User: A tryptophan sits on a helix in this site on RuvC, the crossover junction endodeoxyribonuclease of Magnetococcus marinus. Here are the sequences.

Target: MSSASPIRVIGIDPGSNVTGWGVIDGLGQRQQVVEYGTIRLDGKEPLPMRLHQIHAQLVSLIQRLQPHEMAVEEVFVSQNVQSALKLGHARGAAIVAGAQMGLPIAEYTAMQVKKAVVGYGRAEKNQMQEMMRMLLNLDKKPAQDAADGLAIAMCHLNQRQWHQQTLPAAILGLQRGGRA

Starting 70-residue minibinder: MSEEEIIEILKDLYEEEFFLEQFLSRLQSKEESGGDSDYRQEYIRELRREKEEVQRQIEELMRELEEMRR

Predicted starting complex, target first:
């Protein structure tokens, strides 16, 4: 904590009416929650004004909390194209806020985010908030929307550590050409 | 299944194993309170079972990969 600097990540779960966010400091395998919350907007406001508010509030958060990197969840294309487009717009507003502030931005699928919190394949959705409480050492389960932002930040920190791992040479492809 | 398909599955399995080991390490760090002890222990048991299954799958696919390369 003192001489080694943590990496601060802000995770964003975009939504045109509610955007969840979470900020976590990572130092080695330790993850400490800094702050989390939501950006709630008036659904009666026109979409451009809601996108402006998402952008403005995220810029303000980034200025105050000084994260080093941003992570955003990818939009899943469903049968409701109009809803997917609105989520895409909200996501774009968040990405522009991070880019304006000079942050590296990483993107993750919903499956990657789920894996980072509950592991692979078998945990039910209702276990996610409790797992997150335990893994982040929180006093209580975070509310759903904020939990999604925290989960995306956890995913990013986990992926940073995963990319530092050495896999067996047999699966890195070095045996096919790297030695010959 | 092709060698490349096996390798992609193995990469996914090693990633899963890595995260399961991290989950277990964080949940098993010494917590002095007993309040969530049973709840925490049930999650730990579940994660250990998942890790063992992932490890079994890795061993099986690594054997297949070796056989294909002989």
């Amino acid at each position: 904590m003192s001489s080694a600097s943590p990496i601060r990540v802000i995770g964003i779960d975009p939504g045109s009416n509610v955007t969840g966010w979470g900020v976590i400091d990572g130092l080695g395998q330790r993850q400490q929650v800094v702050e989390y919350g939501t950006i709630r907007l008036d659904g009666k406001e026109p979409l451009p004004m809601r996108l402006h508010q998402i952008h403005a509030q995220l810029v303000s958060l980034i200025q105050r909390l000084q994260p080093h990197e941003m992570a955003v969840e990818e939009v899943f294309v469903s049968q409701n194209v109009q809803s997917a487009l609105k989520l895409g717009h909200a996501r774009g507003a968040a990405i522009v806020a991070g880019a304006q502030m000079g942050l590296p931005i990483a993107e993750y699928t919903a499956m990657q985010v789920k894996k980072a919190v509950v592991g692979y394949g078998r945990a039910e959705k209702n276990q996610m908030q409790e797992m997150m409480r335990m893994l982040l050492n929180l006093d209580k389960k975070p509310a759903q929307d904020a939990a999604d932002g925290l989960a995306i930040a956890m995913c990013h920190l986990n992926q940073r550590q995963w990319h530092q791992q050495t896999l067996p040479a047999a699966i890195l492809g070095l045996q096919r050409g790297g030695r010959a | 299944m092709s060698e490349e398909e096996i390798i992609e599955i193995l990469k996914d399995l090693y990633e899963e194993e890595f995260f399961l080991e991290q989950f277990l390490s964080r949940l098993q760090s010494k917590e002095e309170s007993g309040g969530d002890s049973d709840y925490r222990q049930e999650y730990i048991r579940e994660l250990r079972r998942e890790k063992e299954e992932v490890q079994r799958q890795i061993e099986e696919l690594m054997r297949e990969l070796e056989e294909m390369r002989r």

How do they meet?

Reply: All structures and binding outcomes here are computed, not measured. The binder's first helix lies along target Trp162, Ile171 and Leu135, while its second reaches target Glu130, Met131 and Arg133.

User: Judge the binder variant Glu15→Ile + Leu47→Phe: does binding drop?

Reply: No, it is predicted to hold steady. Ile15 still touches target Trp162 but cannot keep the hydrogen bond to Gln159. The larger Phe47, on the second helix, settles against target Val118 and Met131, possibly compensating. The starting design remains the running best.

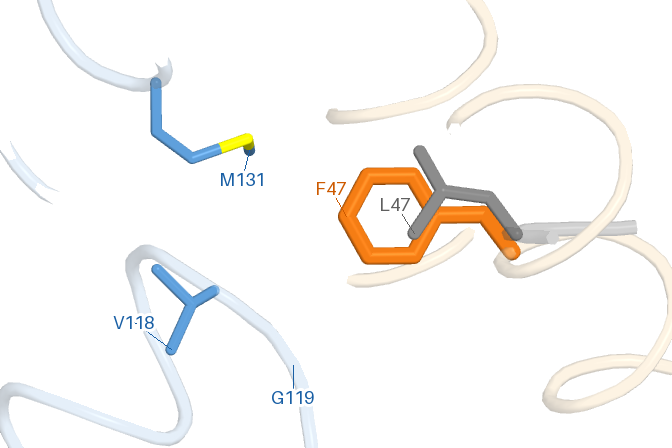
Leu47→Phe, with the old side chain gray, the new one orange, and target Val118, Gly119 and Met131 blue. The close-ups each come from a single predicted structure, whose polar contacts are dashed; the text follows the consensus of the predictions, so the two can differ.

User: If the running best acquires Gln22→Ser + Asp36→Tyr, which way does binding move?

Reply: Probably nowhere, in the model. The short Ser22 loses a hydrogen bond to target Gln161. Tyr36 gives up a salt bridge with target Arg133 but also removes a negative charge near Glu130, so the effects may cancel.

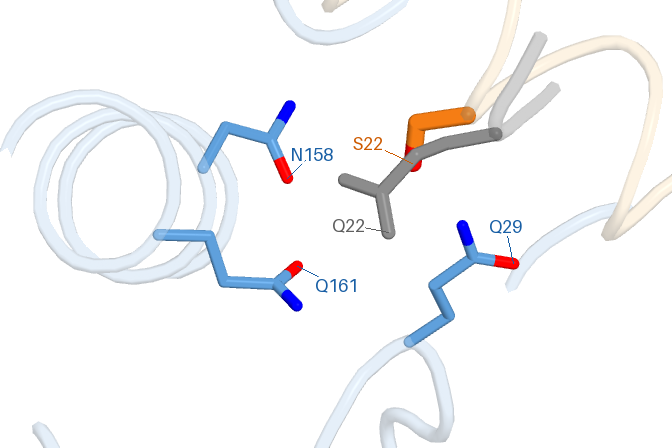
Gln22→Ser beside target Gln29, Asn158 and Gln161.

User: Does Phe19→Ile strengthen, weaken or preserve binding?

Reply: Preserves it, by this estimate. The ring's contacts with target Asn158 and Trp162 give way to isoleucine against Lys115, suggesting that another hydrophobic shape can serve here.

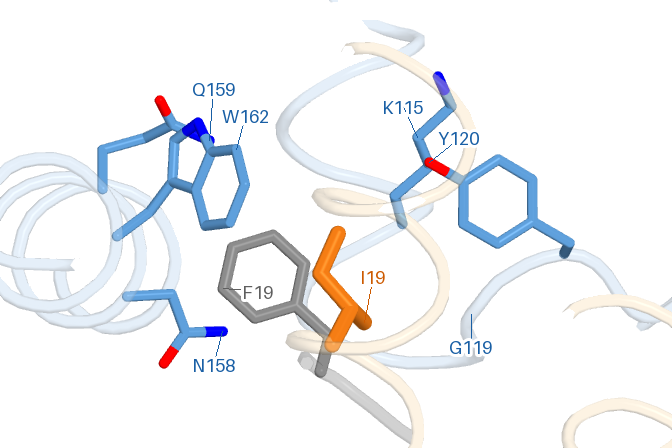
Phe19→Ile among target Lys115, Asn158 and Trp162.

User: Would Glu15→His + Arg26→Trp make a stronger or weaker binder?

Reply: Much weaker, as predicted, with no reliable placement on the target. Glu15 normally hydrogen-bonds to target Gln159, and Arg26 to Gln31 and the Leu135 backbone. Rigid rings may fit these spots poorly, but neither edit is tested alone.

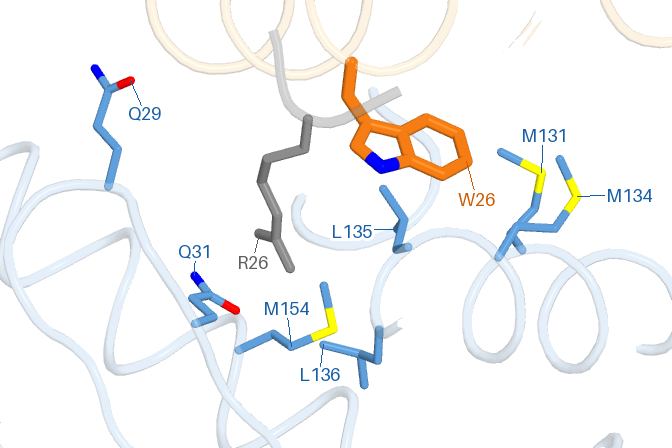
Arg26→Trp near target Gln31 and Leu135.

User: How does Gln22→Pro + Glu50→Asp change affinity?

Reply: It lowers the predicted affinity, although Asp50 gains a salt bridge with target Arg122. Pro22 loses the bond to target Gln161, but so does the tolerated serine, so proline's disruption of helical backbone bonding is a likelier cause.

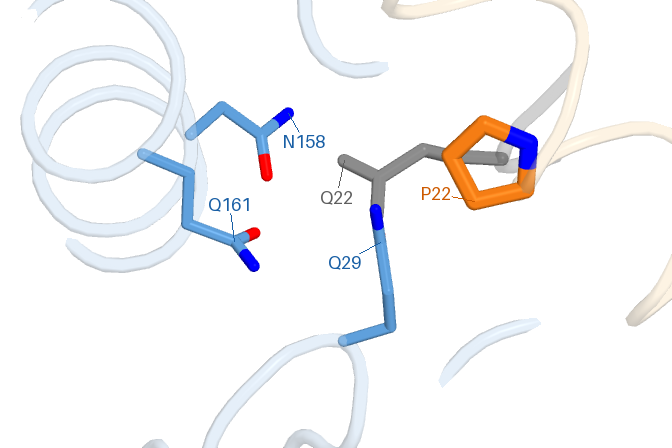
Gln22→Pro beside target Gln29 and Gln161.

User: Is Tyr14→Val + Glu16→Met favourable for binding?

Reply: No, the prediction is unfavourable. Tyr14 covers target Leu167, Pro168 and Ile171, whereas the small Val14 touches Trp162 instead. Met16 keeps the contact with target Tyr120 but sheds its charge. Either edit could be responsible.

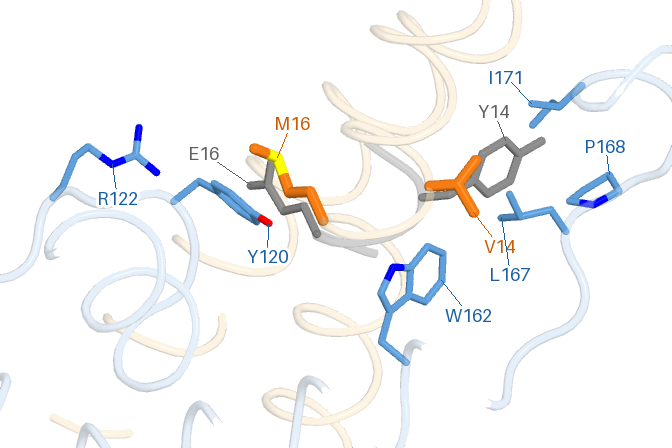
Tyr14→Val + Glu16→Met with target Tyr120, Trp162, Leu167, Pro168 and Ile171.

User: Judge Arg26→Asn + Leu65→Arg: does binding drop?

Reply: No, computed binding holds steady. Asn26 still rests on target Leu135 but loses arginine's hydrogen bonds. Near the binder's C-terminus, Arg65 bonds to the target's Ala170 backbone and lies against Leu174, perhaps making up the difference.

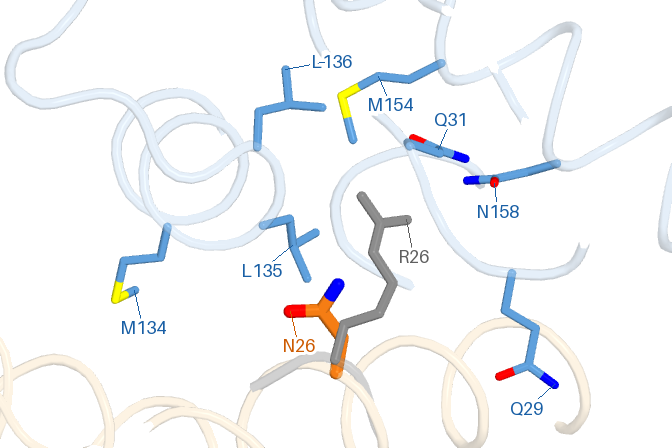
Arg26→Asn near target Gln31 and Leu135.

User: Suppose the running best acquires Tyr43→Arg + Leu47→Lys. Where does binding go?

Reply: It is expected to stay flat. Arg43 gives up tyrosine's contact with target Met131, while Lys47 reaches the backbone of target Val118, apparently trading packing for a hydrogen bond.

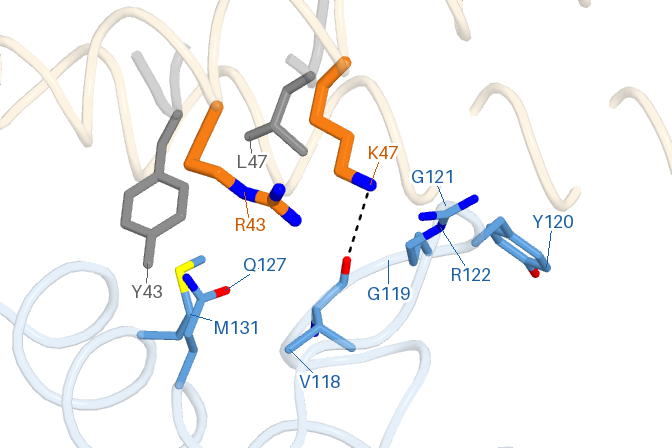
Tyr43→Arg + Leu47→Lys near target Val118 and Met131.

User: What is your estimate for Glu4→Asp + Phe19→Pro?

Reply: Weaker binding, by this estimate, and the binder's position becomes uncertain. Glu4 has no lasting target contact, so suspicion falls on Pro19, which removes the ring against target Asn158 and Trp162 and may kink the first helix.

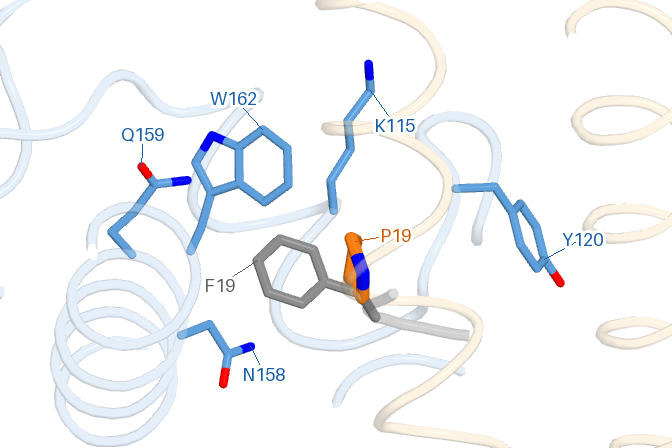
Phe19→Pro near target Asn158 and Trp162.

User: Would Arg40→Val make a stronger or weaker binder?

Reply: Neither; the prediction is comparable. Arg40 only grazes target Met134, and valine sits against it. That hydrophobic match brings no evident gain, perhaps because binder Phe23 and Arg26 lose contacts elsewhere.

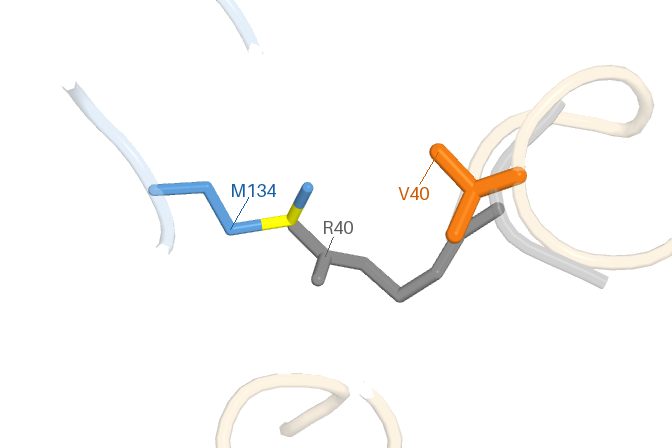
Arg40→Val beside target Met134, with the old binder laid onto the new pose.

User: How does Tyr14→Met + Glu15→Asp change affinity?

Reply: It sharply lowers the predicted affinity, leaving no dependable bound structure. Methionine removes the ring over target Leu167, Pro168 and Ile171, and aspartate is shorter and less suited to helices than the glutamate reaching Gln159. Without a pose, the cause stays unresolved.

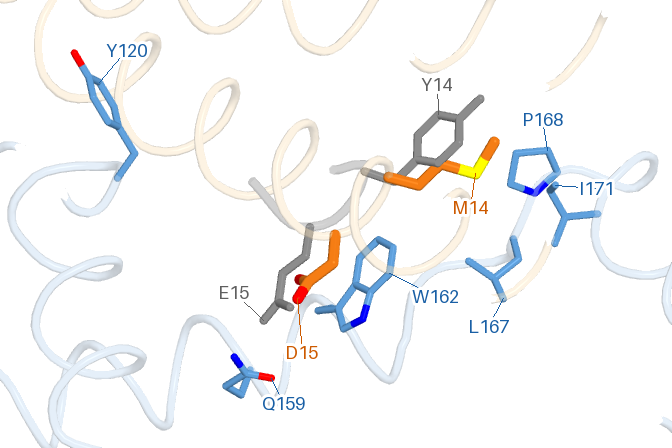
Tyr14→Met + Glu15→Asp near target Gln159, Trp162 and Ile171.

User: Is Glu4→His + Tyr43→Phe favourable?

Reply: Yes, it is predicted to be, and it becomes the running best. Position 4 stays clear of the target. Tyr43 touches target Met131, but Phe43 spreads across Gln127, Glu130, Met131 and Met134. Dropping the hydroxyl plausibly lets the ring nestle against the methionines, though the edits are not separated.

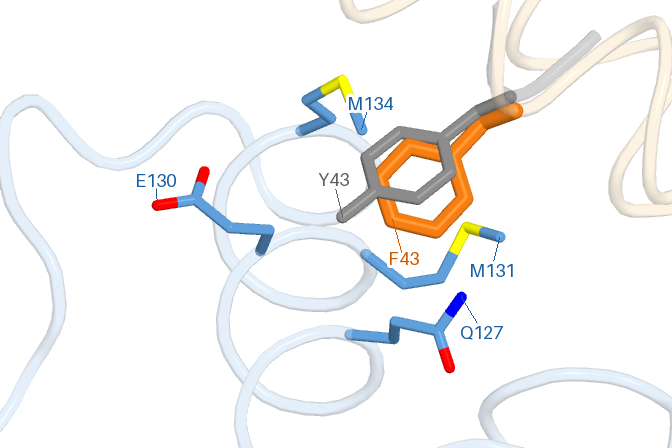
Tyr43→Phe against target Gln127, Glu130, Met131 and Met134.

User: Judge Lys11→Leu + Arg69→Trp: does binding drop?

Reply: No, modelled binding climbs, and both edits carry forward. Like the lysine, Leu11 only brushes target Trp162 and Ile171, now also Leu167. Trp69 loses arginine's contact with target Gln175 and finds no stable replacement. Binder Asp12 gains a backbone hydrogen bond with target Lys115, but the contacts explain little of the gain.

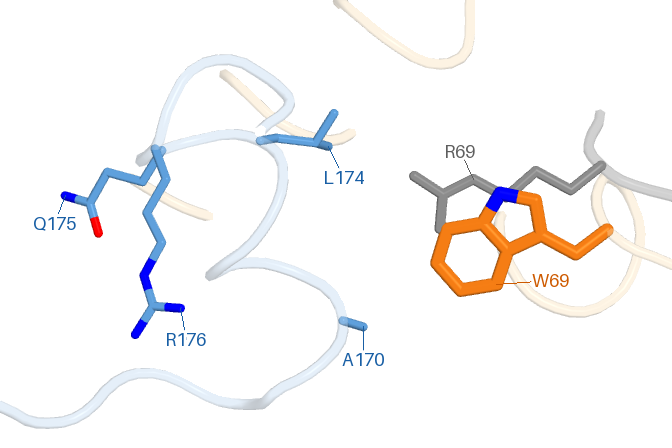
Arg69→Trp near target Leu174, Gln175 and Arg176.

User: If the running best acquires Glu15→Phe + Phe19→Ile, which way does binding move?

Reply: Downward, the model suggests. Glu15 by now forms a salt bridge with target Lys115 as well as its bond to Gln159, and phenylalanine can make neither. Ile19 loses target Lys115 and Trp162. Its earlier tolerance points toward position 15, although the background has changed.

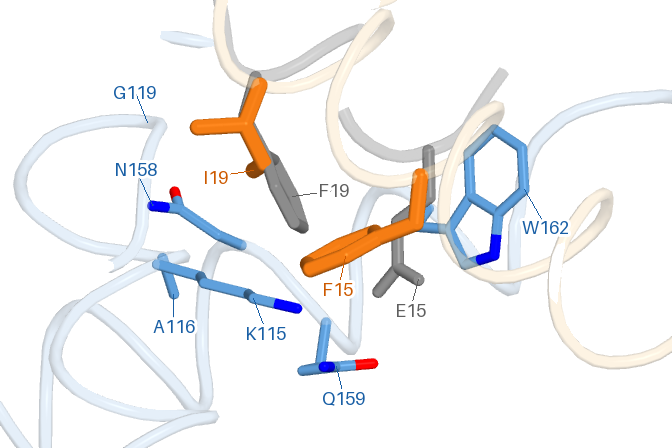
Glu15→Phe + Phe19→Ile among target Lys115, Gln159 and Trp162.

User: Does Glu16→Lys + Phe43→Ile strengthen, weaken or preserve binding?

Reply: Weakens it greatly, by this estimate. Ile43 retains only target Met131 from the broad patch the flat ring covers. Lys16 still touches target Tyr120 but reverses a charge near Lys115. Both changes could contribute.

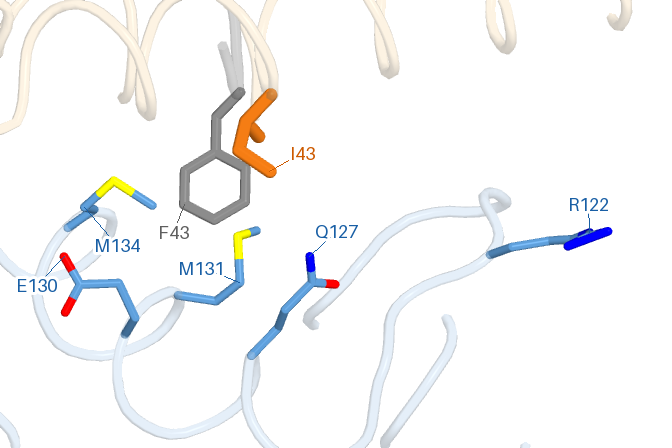
Phe43→Ile near target Glu130, Met131 and Met134.

User: Would Leu20→Glu + Arg40→Asn make a stronger or weaker binder?

Reply: Far weaker, according to the prediction. Asn40 keeps the contact with target Met134, and Glu20 newly touches Gly119, but binder Asp12 and Glu15 lose their bonds to target Lys115. Leu20 has no persistent target contact, so it may instead support the binder's own fold.

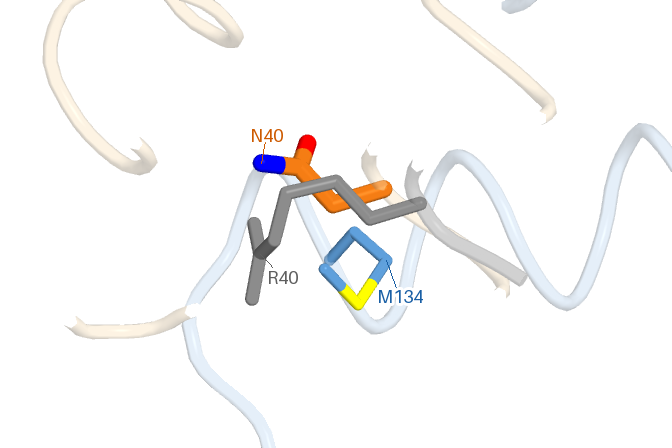
Arg40→Asn beside target Met134.

User: How does Phe23→Asn + Lys30→Tyr change affinity?

Reply: Predicted affinity stays about the same. Phe23 lies on target Ala116, Val117, Val118 and Met131, whereas Asn23 hydrogen-bonds to the Ala116 and Val117 backbone. Tyr30 swaps a bond to target Asn137 for one to the Leu135 backbone, which binder Arg26 loses. Polar contacts seem to substitute for packing.

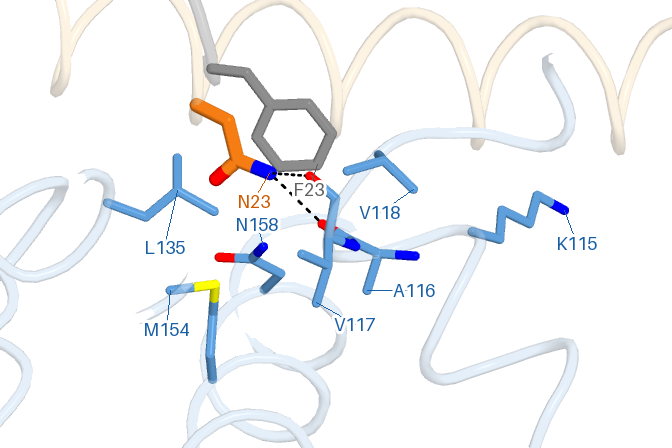
Phe23→Asn near target Ala116, Val117 and Leu135.

User: Is Tyr14→Leu favourable?

Reply: Yes, the prediction is favourable, and it becomes the running best. Leu14 leaves target Pro168 and Ile171 for Trp162, while binder Leu10 and Leu11 gain target Leu174. Val14 also reaches that tryptophan, so the contact alone is an incomplete explanation. Leucine's shape and helix preference may matter, but valine and methionine appear only with other edits.

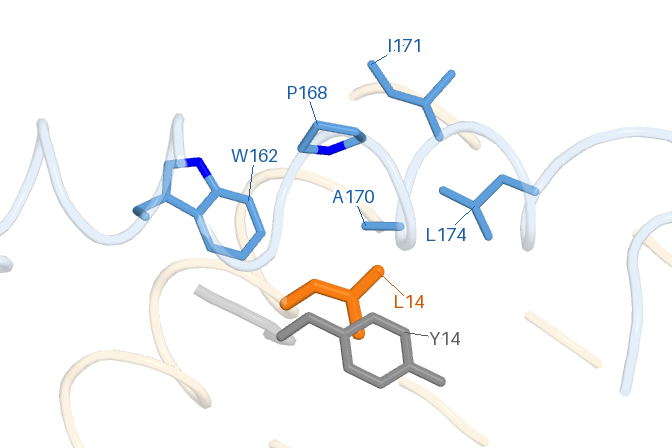
Tyr14→Leu among target Trp162, Pro168, Ile171 and Leu174.

User: Which design is best overall, and what does this target want?

Reply: The best carries Glu4→His + Lys11→Leu + Tyr14→Leu + Tyr43→Phe + Arg69→Trp. It is predicted to bind far better than the start, with a confidently modelled interface.

Final sequence: MSEHEIIEILLDLLEEEFFLEQFLSRLQSKEESGGDSDYRQEFIRELRREKEEVQRQIEELMRELEEMWR

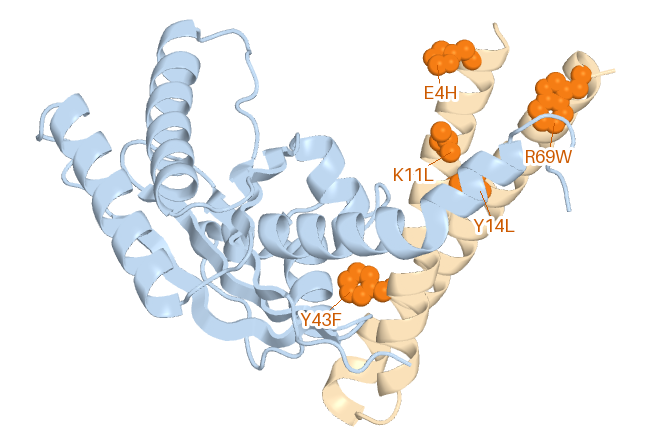
The final complex, with the target pale blue, the binder pale orange and changed side chains as orange spheres.

The predictions favor hydrophobic binder side chains around target Trp162: Leu14, Phe18 and Phe19. Only Leu14 improves the design as a lone edit. They also favor binder Phe43 over target Met131 and Met134, and nonpolar residues toward target Leu174, where binder Leu10, Leu11 and, in this final model, Trp69 settle.

Polar partners complete the fit. Binder Glu15 meets target Lys115 and Gln159, while binder Glu46 and Glu50 pair with target Arg122. Backbone-bonding groups suit binder positions 23 and 26, although phenylalanine serves comparably at 23.

The predictions discourage proline within the first helix and, judging only from paired edits, rings or aspartate at binder position 15, lysine at 16, glutamate at 20, tryptophan at 26 and isoleucine at 43.